Engineer: What is the target?

Analyst: It is a GNAT-family N-acetylglutamate synthase from Cyclobacteriaceae, possibly just one domain. The site spans a helix, several strands and a serine-rich loop. Every structure and effect here comes from computational prediction, not measurement.

Engineer: The target sequence is MNSQLSLPNNSLRLINHFEPGDVGGIIALHGKHYYEEFGFGLGFEKYVARTFAEFVSQFQEGKDQVWIAKAGEDIKGCIALVHRDAQTAQLRYFITRPDYRGRGLGKQLFQLCMDHICMRGYSRAYLWTSANLTTAAGLYRKAGFQKTEERHSSSFGVAMVEQKYIWEATRR

The starting nanobody, numbered sequentially like the target, is EVQLVESGGGLVQAGGSLGLSCSASGLTFSDYAMGWYRQAPGKQREFVARIDSDRITYYADTVKGRFTISRDNAKNTVYLQMNSLKPEDTAVYYCSSSLFLEDPYWGQGTLVTVSS

Predicted starting complex, target first:
């Protein structure tokens, strides 16, 4: 399943499995860019390292899914689908490198995940995000997600509004 | 296995006070944000108060100045002190715990009834 994403002046390869170095690369991508954009310190990177490693160790082939966009060995973005039950999927770990934002990479990854959700017959999908991470909110809304919950937090020293978005399939 | 167990609910007269507590097990308590929600009959569950791992607190507008959330990390317990209670505070109160951008865990709830 070796696919390539085509972007202006670049060719990214798309993989749907982990290669050696990818787990660390995804953790580093989260840690570095959340610090640069939002001021999250090492506490956040430690948190991602713990939770992402747990996700990988519990990864269920045929149920969970990941999409990773790479230029050579460099990870430029990813998204994951977590199987929750026969009707429900969760989107997690959606991130693109800042220098690839605005080039359609995030939209392409998101669409791959949503196409998969629809093909697998999930009737419901959800995700958690933050208002501070709002570049994707338009994408969620256009796909039919609706915000259903908010909660305030200051975890890792940064004031955030955490938001839950839910998508439901039309016509079951 | 995460368990959240609320206690302290009961019947109290309007204007009175009541303290709730929630004991948590099966988690690293100091990493979690803890909160209280409530649900009155026929209504949706609504936010009451939240205390983050850094001890920053948040309150719904309807309870600000009357309710105080606190935590004791040594006892794995979160508290809700409710003062100046009103009949509108009558609800089942639920303890919650969550990590950043993750689904919360919930307790089974404790009933608070405020009589006029």

What happens when the binder takes the swaps R50P and I56P in CDR2?

Analyst: The binder's R50 forms a salt bridge with target E162 and hydrogen-bonds to the H152 backbone, while its I56 rests on target S154. This mutant is predicted to bind far worse than the start, which remains the incumbent. P50 lies against target H152 and S153 without either bond, and P56 hardly reaches S154. Prolines may also distort CDR2, but neither swap can be blamed alone.

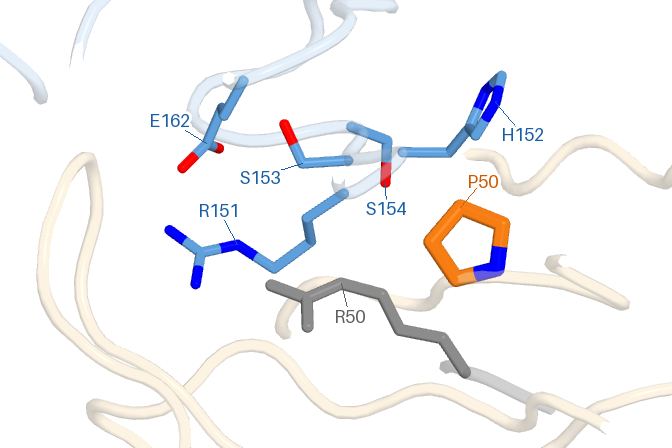
R50P near target R151, H152 and E162, with the old side chain gray, the new one orange and target residues blue. Here and below, any dashes link polar atoms that lie close in one sampled model; some don't hold up in repeat predictions, and the text doesn't count them.

Engineer: What about S98T with F100G in CDR3?

Analyst: The binder's S98 grazes target R151, while its F100 packs against target F40, F44, F156, M160 and E162. The pair is predicted to boost binding, and both swaps carry forward. T98 still only grazes R151, but the G100 backbone hydrogen-bonds to it, and the binder's R50 gains bonds to target S153 and S155. Removing the ring may let the loops settle differently, though the credit cannot be divided.

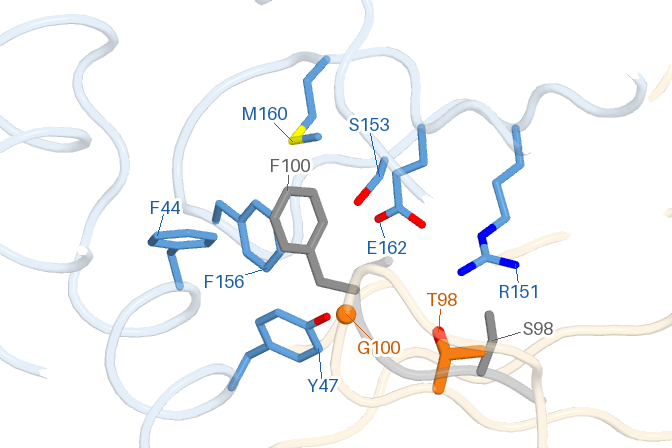
F100G and S98T near target F44, R151 and F156.

Engineer: And D52Q in the binder's CDR2?

Analyst: D52 nestles against target S153 and S154, hydrogen-bonding to S154 and S155. The mutant is predicted to bind worse than the incumbent. Glutamine keeps the S155 bond but loses those to S154, so the shorter aspartate probably fits this loop more closely.

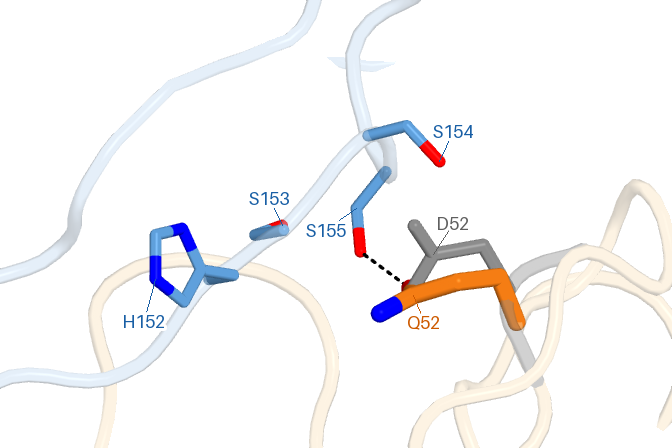
D52Q beside target S153, S154 and S155.

Engineer: How does P104V in the binder's CDR3 fare?

Analyst: P104 only brushes target R151. The swap is predicted to diminish binding sharply. Valine makes just as little contact, so direct interactions explain little. The binder's G100 loses its bond to R151, suggesting that proline helps hold the loop's shape.

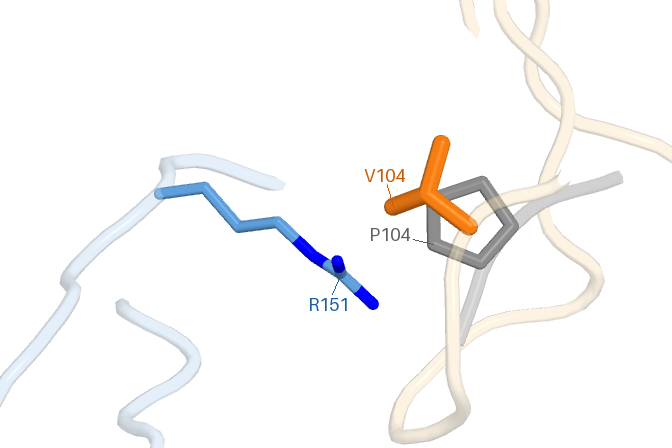
P104V beside target R151.

Engineer: What does L101R do in the same loop?

Analyst: The binder's L101 sits among target Y47, W128, T129, F156 and E162. With arginine, the design is predicted to bind much worse. It gains a salt bridge to E162 and a hydrogen bond to target S130, but these may not repay the cost of burying a charge among aromatic rings.

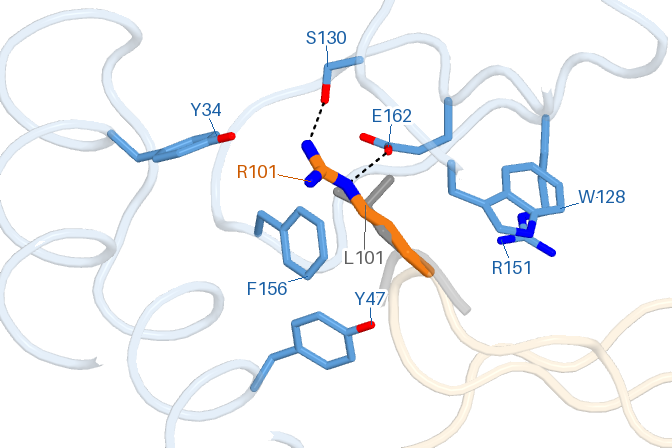
L101R among target Y47, W128, S130, F156 and E162.

Engineer: What about Y58L in the binder's CDR2?

Analyst: Y58 lies against target H152 and S153 and hydrogen-bonds to the backbone of S153 and S154. This mutant is predicted to bind far worse. No reliable bound arrangement emerges, so its contacts cannot be read. Leucine may be a poor substitute for a flat ring.

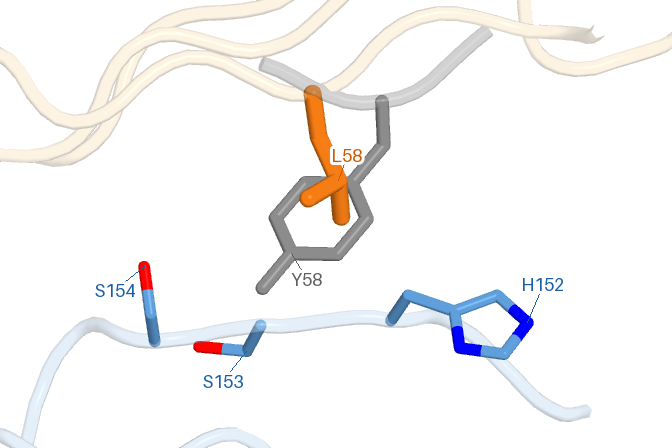
Y58L with target H152, S153 and S154.

Engineer: And Y58F?

Analyst: Starting from the same tyrosine and contacts, this removes only the hydroxyl. Binding is predicted to stay about the same, and the incumbent keeps Y58. Phenylalanine loses the hydrogen bonds but still covers target H152 and S153, so the ring appears to matter most.

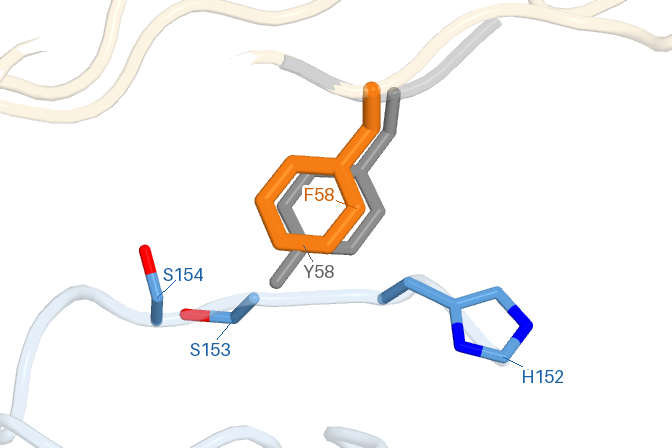
Y58F with target H152, S153 and S154.

Engineer: What happens with T98A in the binder's CDR3?

Analyst: T98 has only a glancing contact with target R151. The swap is predicted to diminish binding. Alanine is equally peripheral, yet the binder's R50 loses its bonds to target S153 and S155. Threonine may support the binding loops indirectly.

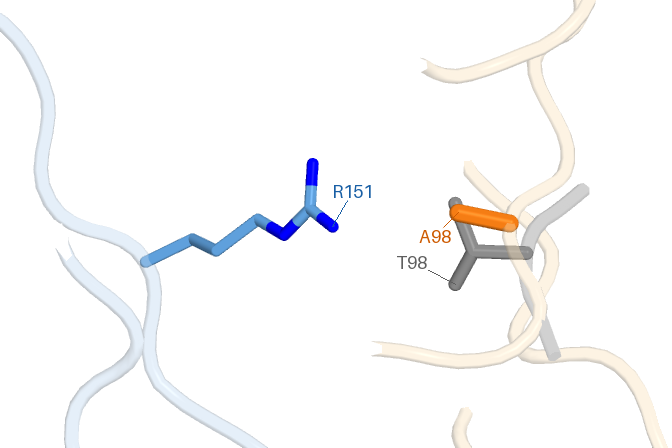
T98A beside target R151.

Engineer: And G100L, two positions along?

Analyst: The binder's G100 touches target R151 through a backbone hydrogen bond. The mutant is predicted to bind far worse. Leucine packs against target F44, Y47, F156, M160 and E162, and its backbone bonds to Y47 instead, much as the original phenylalanine did. The binder's R50 again loses its serine bonds. Bulk here seems to favor a poorer overall arrangement despite the added packing.

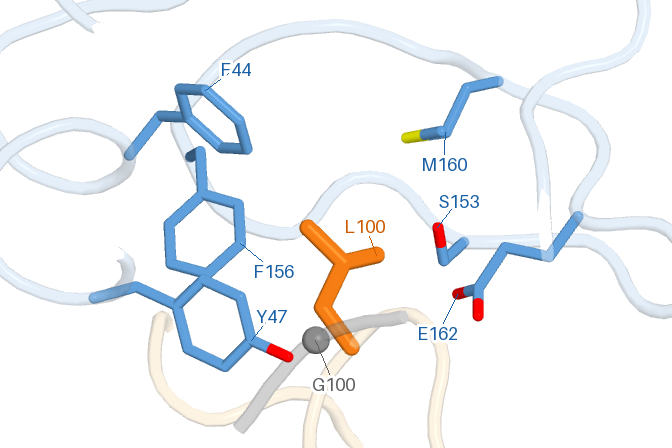
G100L among target F44, Y47, F156 and M160.

Engineer: What about the neighboring L99Q?

Analyst: The binder's L99 leans on Y47 and R50 of the target helix. This mutant is predicted to bind better and becomes the incumbent. Glutamine keeps that packing and adds a hydrogen bond to target R50. That arginine also gains a hydrogen bond from binder Y32 and a salt bridge with binder E102, while losing the one with binder D31. A polar neighbor probably suits its charge.

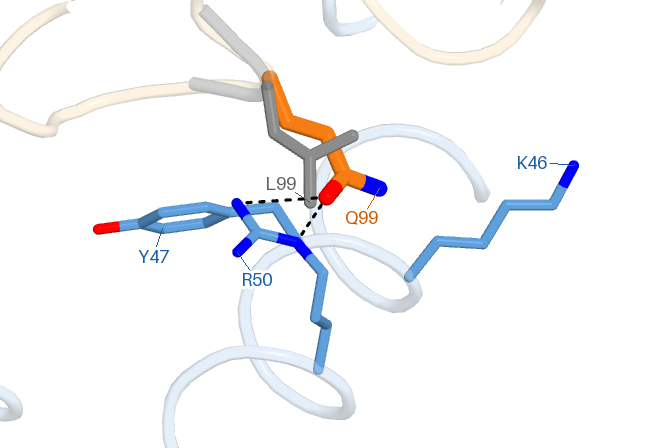
L99Q beside target K46, Y47 and R50.

Engineer: How does D31Q in the binder's CDR1 fare?

Analyst: In the incumbent, D31 forms a salt bridge with target K46. The swap is predicted to diminish binding greatly. Glutamine finds no lasting contact, and binder Y32 loses its bond to target R50. The negative charge likely secures CDR1 against this basic stretch of helix.

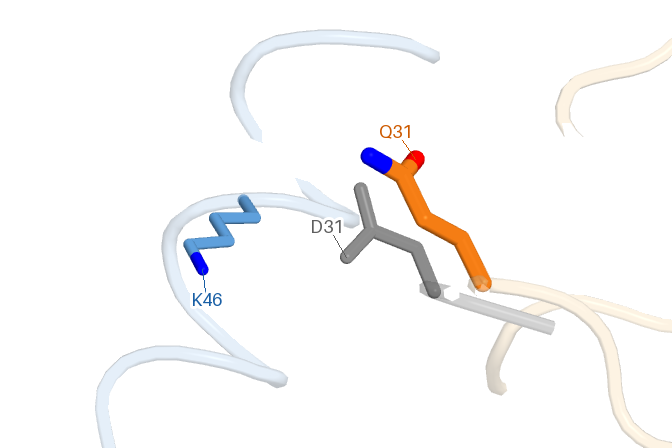
D31Q beside target K46.

Engineer: What does Y58N do in the binder's CDR2?

Analyst: Y58 still covers target H152 and S153 and bonds to the S154 backbone. With asparagine, the design is predicted to bind worse. The smaller side chain holds no stable contact with the target, which again points to the ring's value.

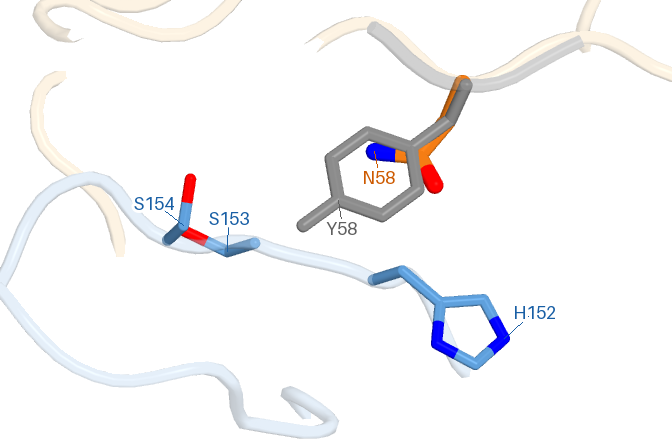
Y58N with target H152, S153 and S154.

Engineer: What about L101M with P104S in CDR3?

Analyst: The binder's L101 contacts target Y47, W128, T129, F156 and E162, while its P104 skims R151. Together, the swaps are predicted to diminish binding substantially. Methionine trades Y47 and W128 for target F44 and M160, and serine hydrogen-bonds to R151. Either the altered packing or the lost proline could be responsible.

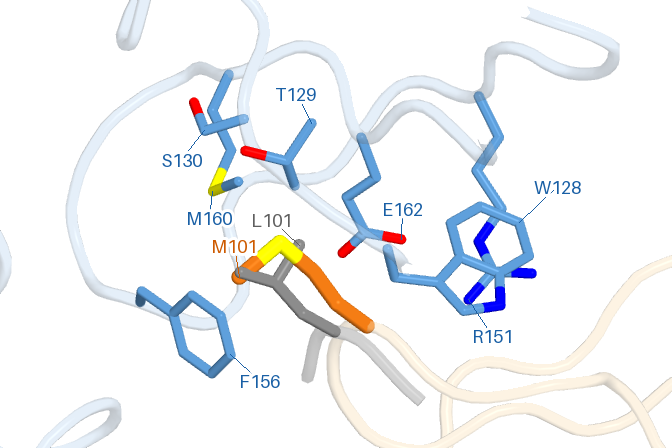
L101M near target W128, F156 and M160.

Engineer: And A33M in CDR1 with D52A in CDR2?

Analyst: The binder's A33 scarcely meets target S155, while its D52 hydrogen-bonds to S154 and S155. The mutant is predicted to bind much worse. Methionine packs against target S153, but alanine offers none of aspartate's bonds. That loss is a plausible cause, though methionine may contribute.

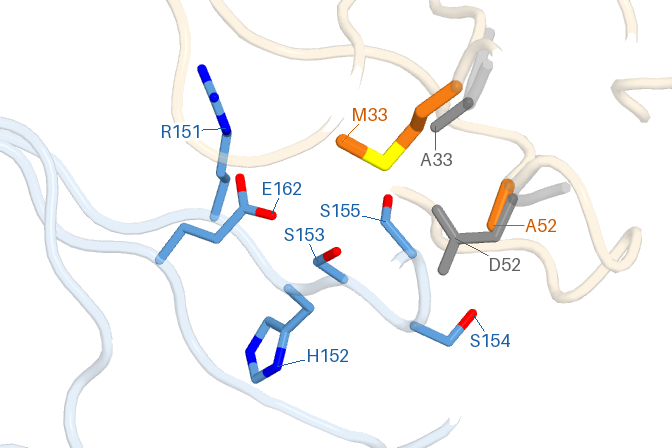
D52A and A33M near target S153, S154 and S155.

Engineer: What happens with E102M and P104T in CDR3?

Analyst: The binder's E102 rests on target Y47, pairs with target R50 and bonds through its backbone to R151, which binder P104 lightly touches. This pair is predicted to bind far worse. Methionine keeps the packing and backbone bond but loses the salt bridge. Threonine bonds to R151, while binder G100 stops doing so. Lost charge and altered loop shape may both matter.

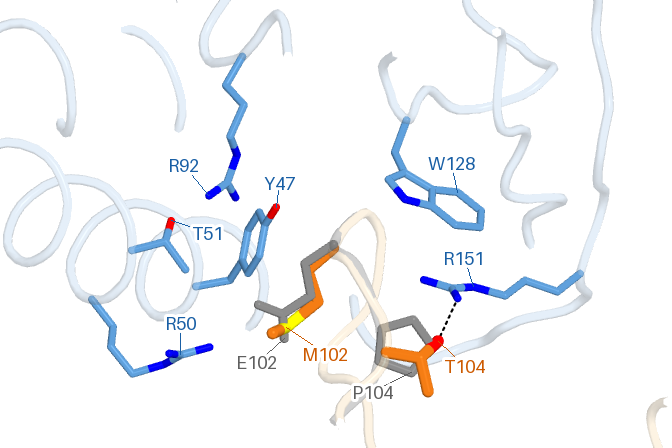
E102M and P104T near target Y47, R50 and R151.

Engineer: Which design comes out best?

Analyst: The one carrying S98T, F100G and L99Q. It is predicted to bind far better than the start, and its interface is modelled with confidence. Its sequence is EVQLVESGGGLVQAGGSLGLSCSASGLTFSDYAMGWYRQAPGKQREFVARIDSDRITYYADTVKGRFTISRDNAKNTVYLQMNSLKPEDTAVYYCSSTQGLEDPYWGQGTLVTVSS

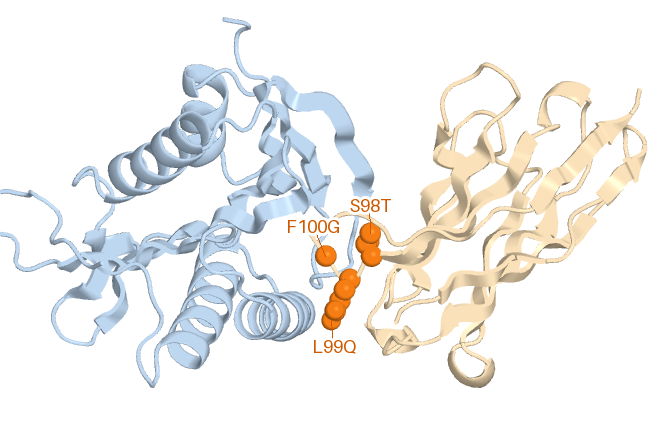
The final complex, with the target pale blue, the binder pale orange and the side chains changed by S98T, L99Q and F100G as orange spheres.

Engineer: So what does this target want from a binder?

Analyst: The predictions favor acidic and polar partners for the target helix: binder D31 for K46, and binder Y32, Q99 and E102 for target R50. Along target H152 to S155, they favor a short hydrogen-bonding aspartate at binder position 52 and an aromatic ring at 58. The binder's R50 and D103 also hold contacts, with target E162 and with Y126 and W128 respectively, though neither is changed alone.

In the binder's CDR3, the predictions favor leucine at 101 against the target's aromatic residues, with T98, G100 and P104 apparently shaping the loop. They disfavor bulk at 100, a positive charge at 101, losing the charge at 31, replacing P104 and putting the proline pair into CDR2. Extra contacts at one position often come with losses elsewhere, so each swap needs judging across the whole interface.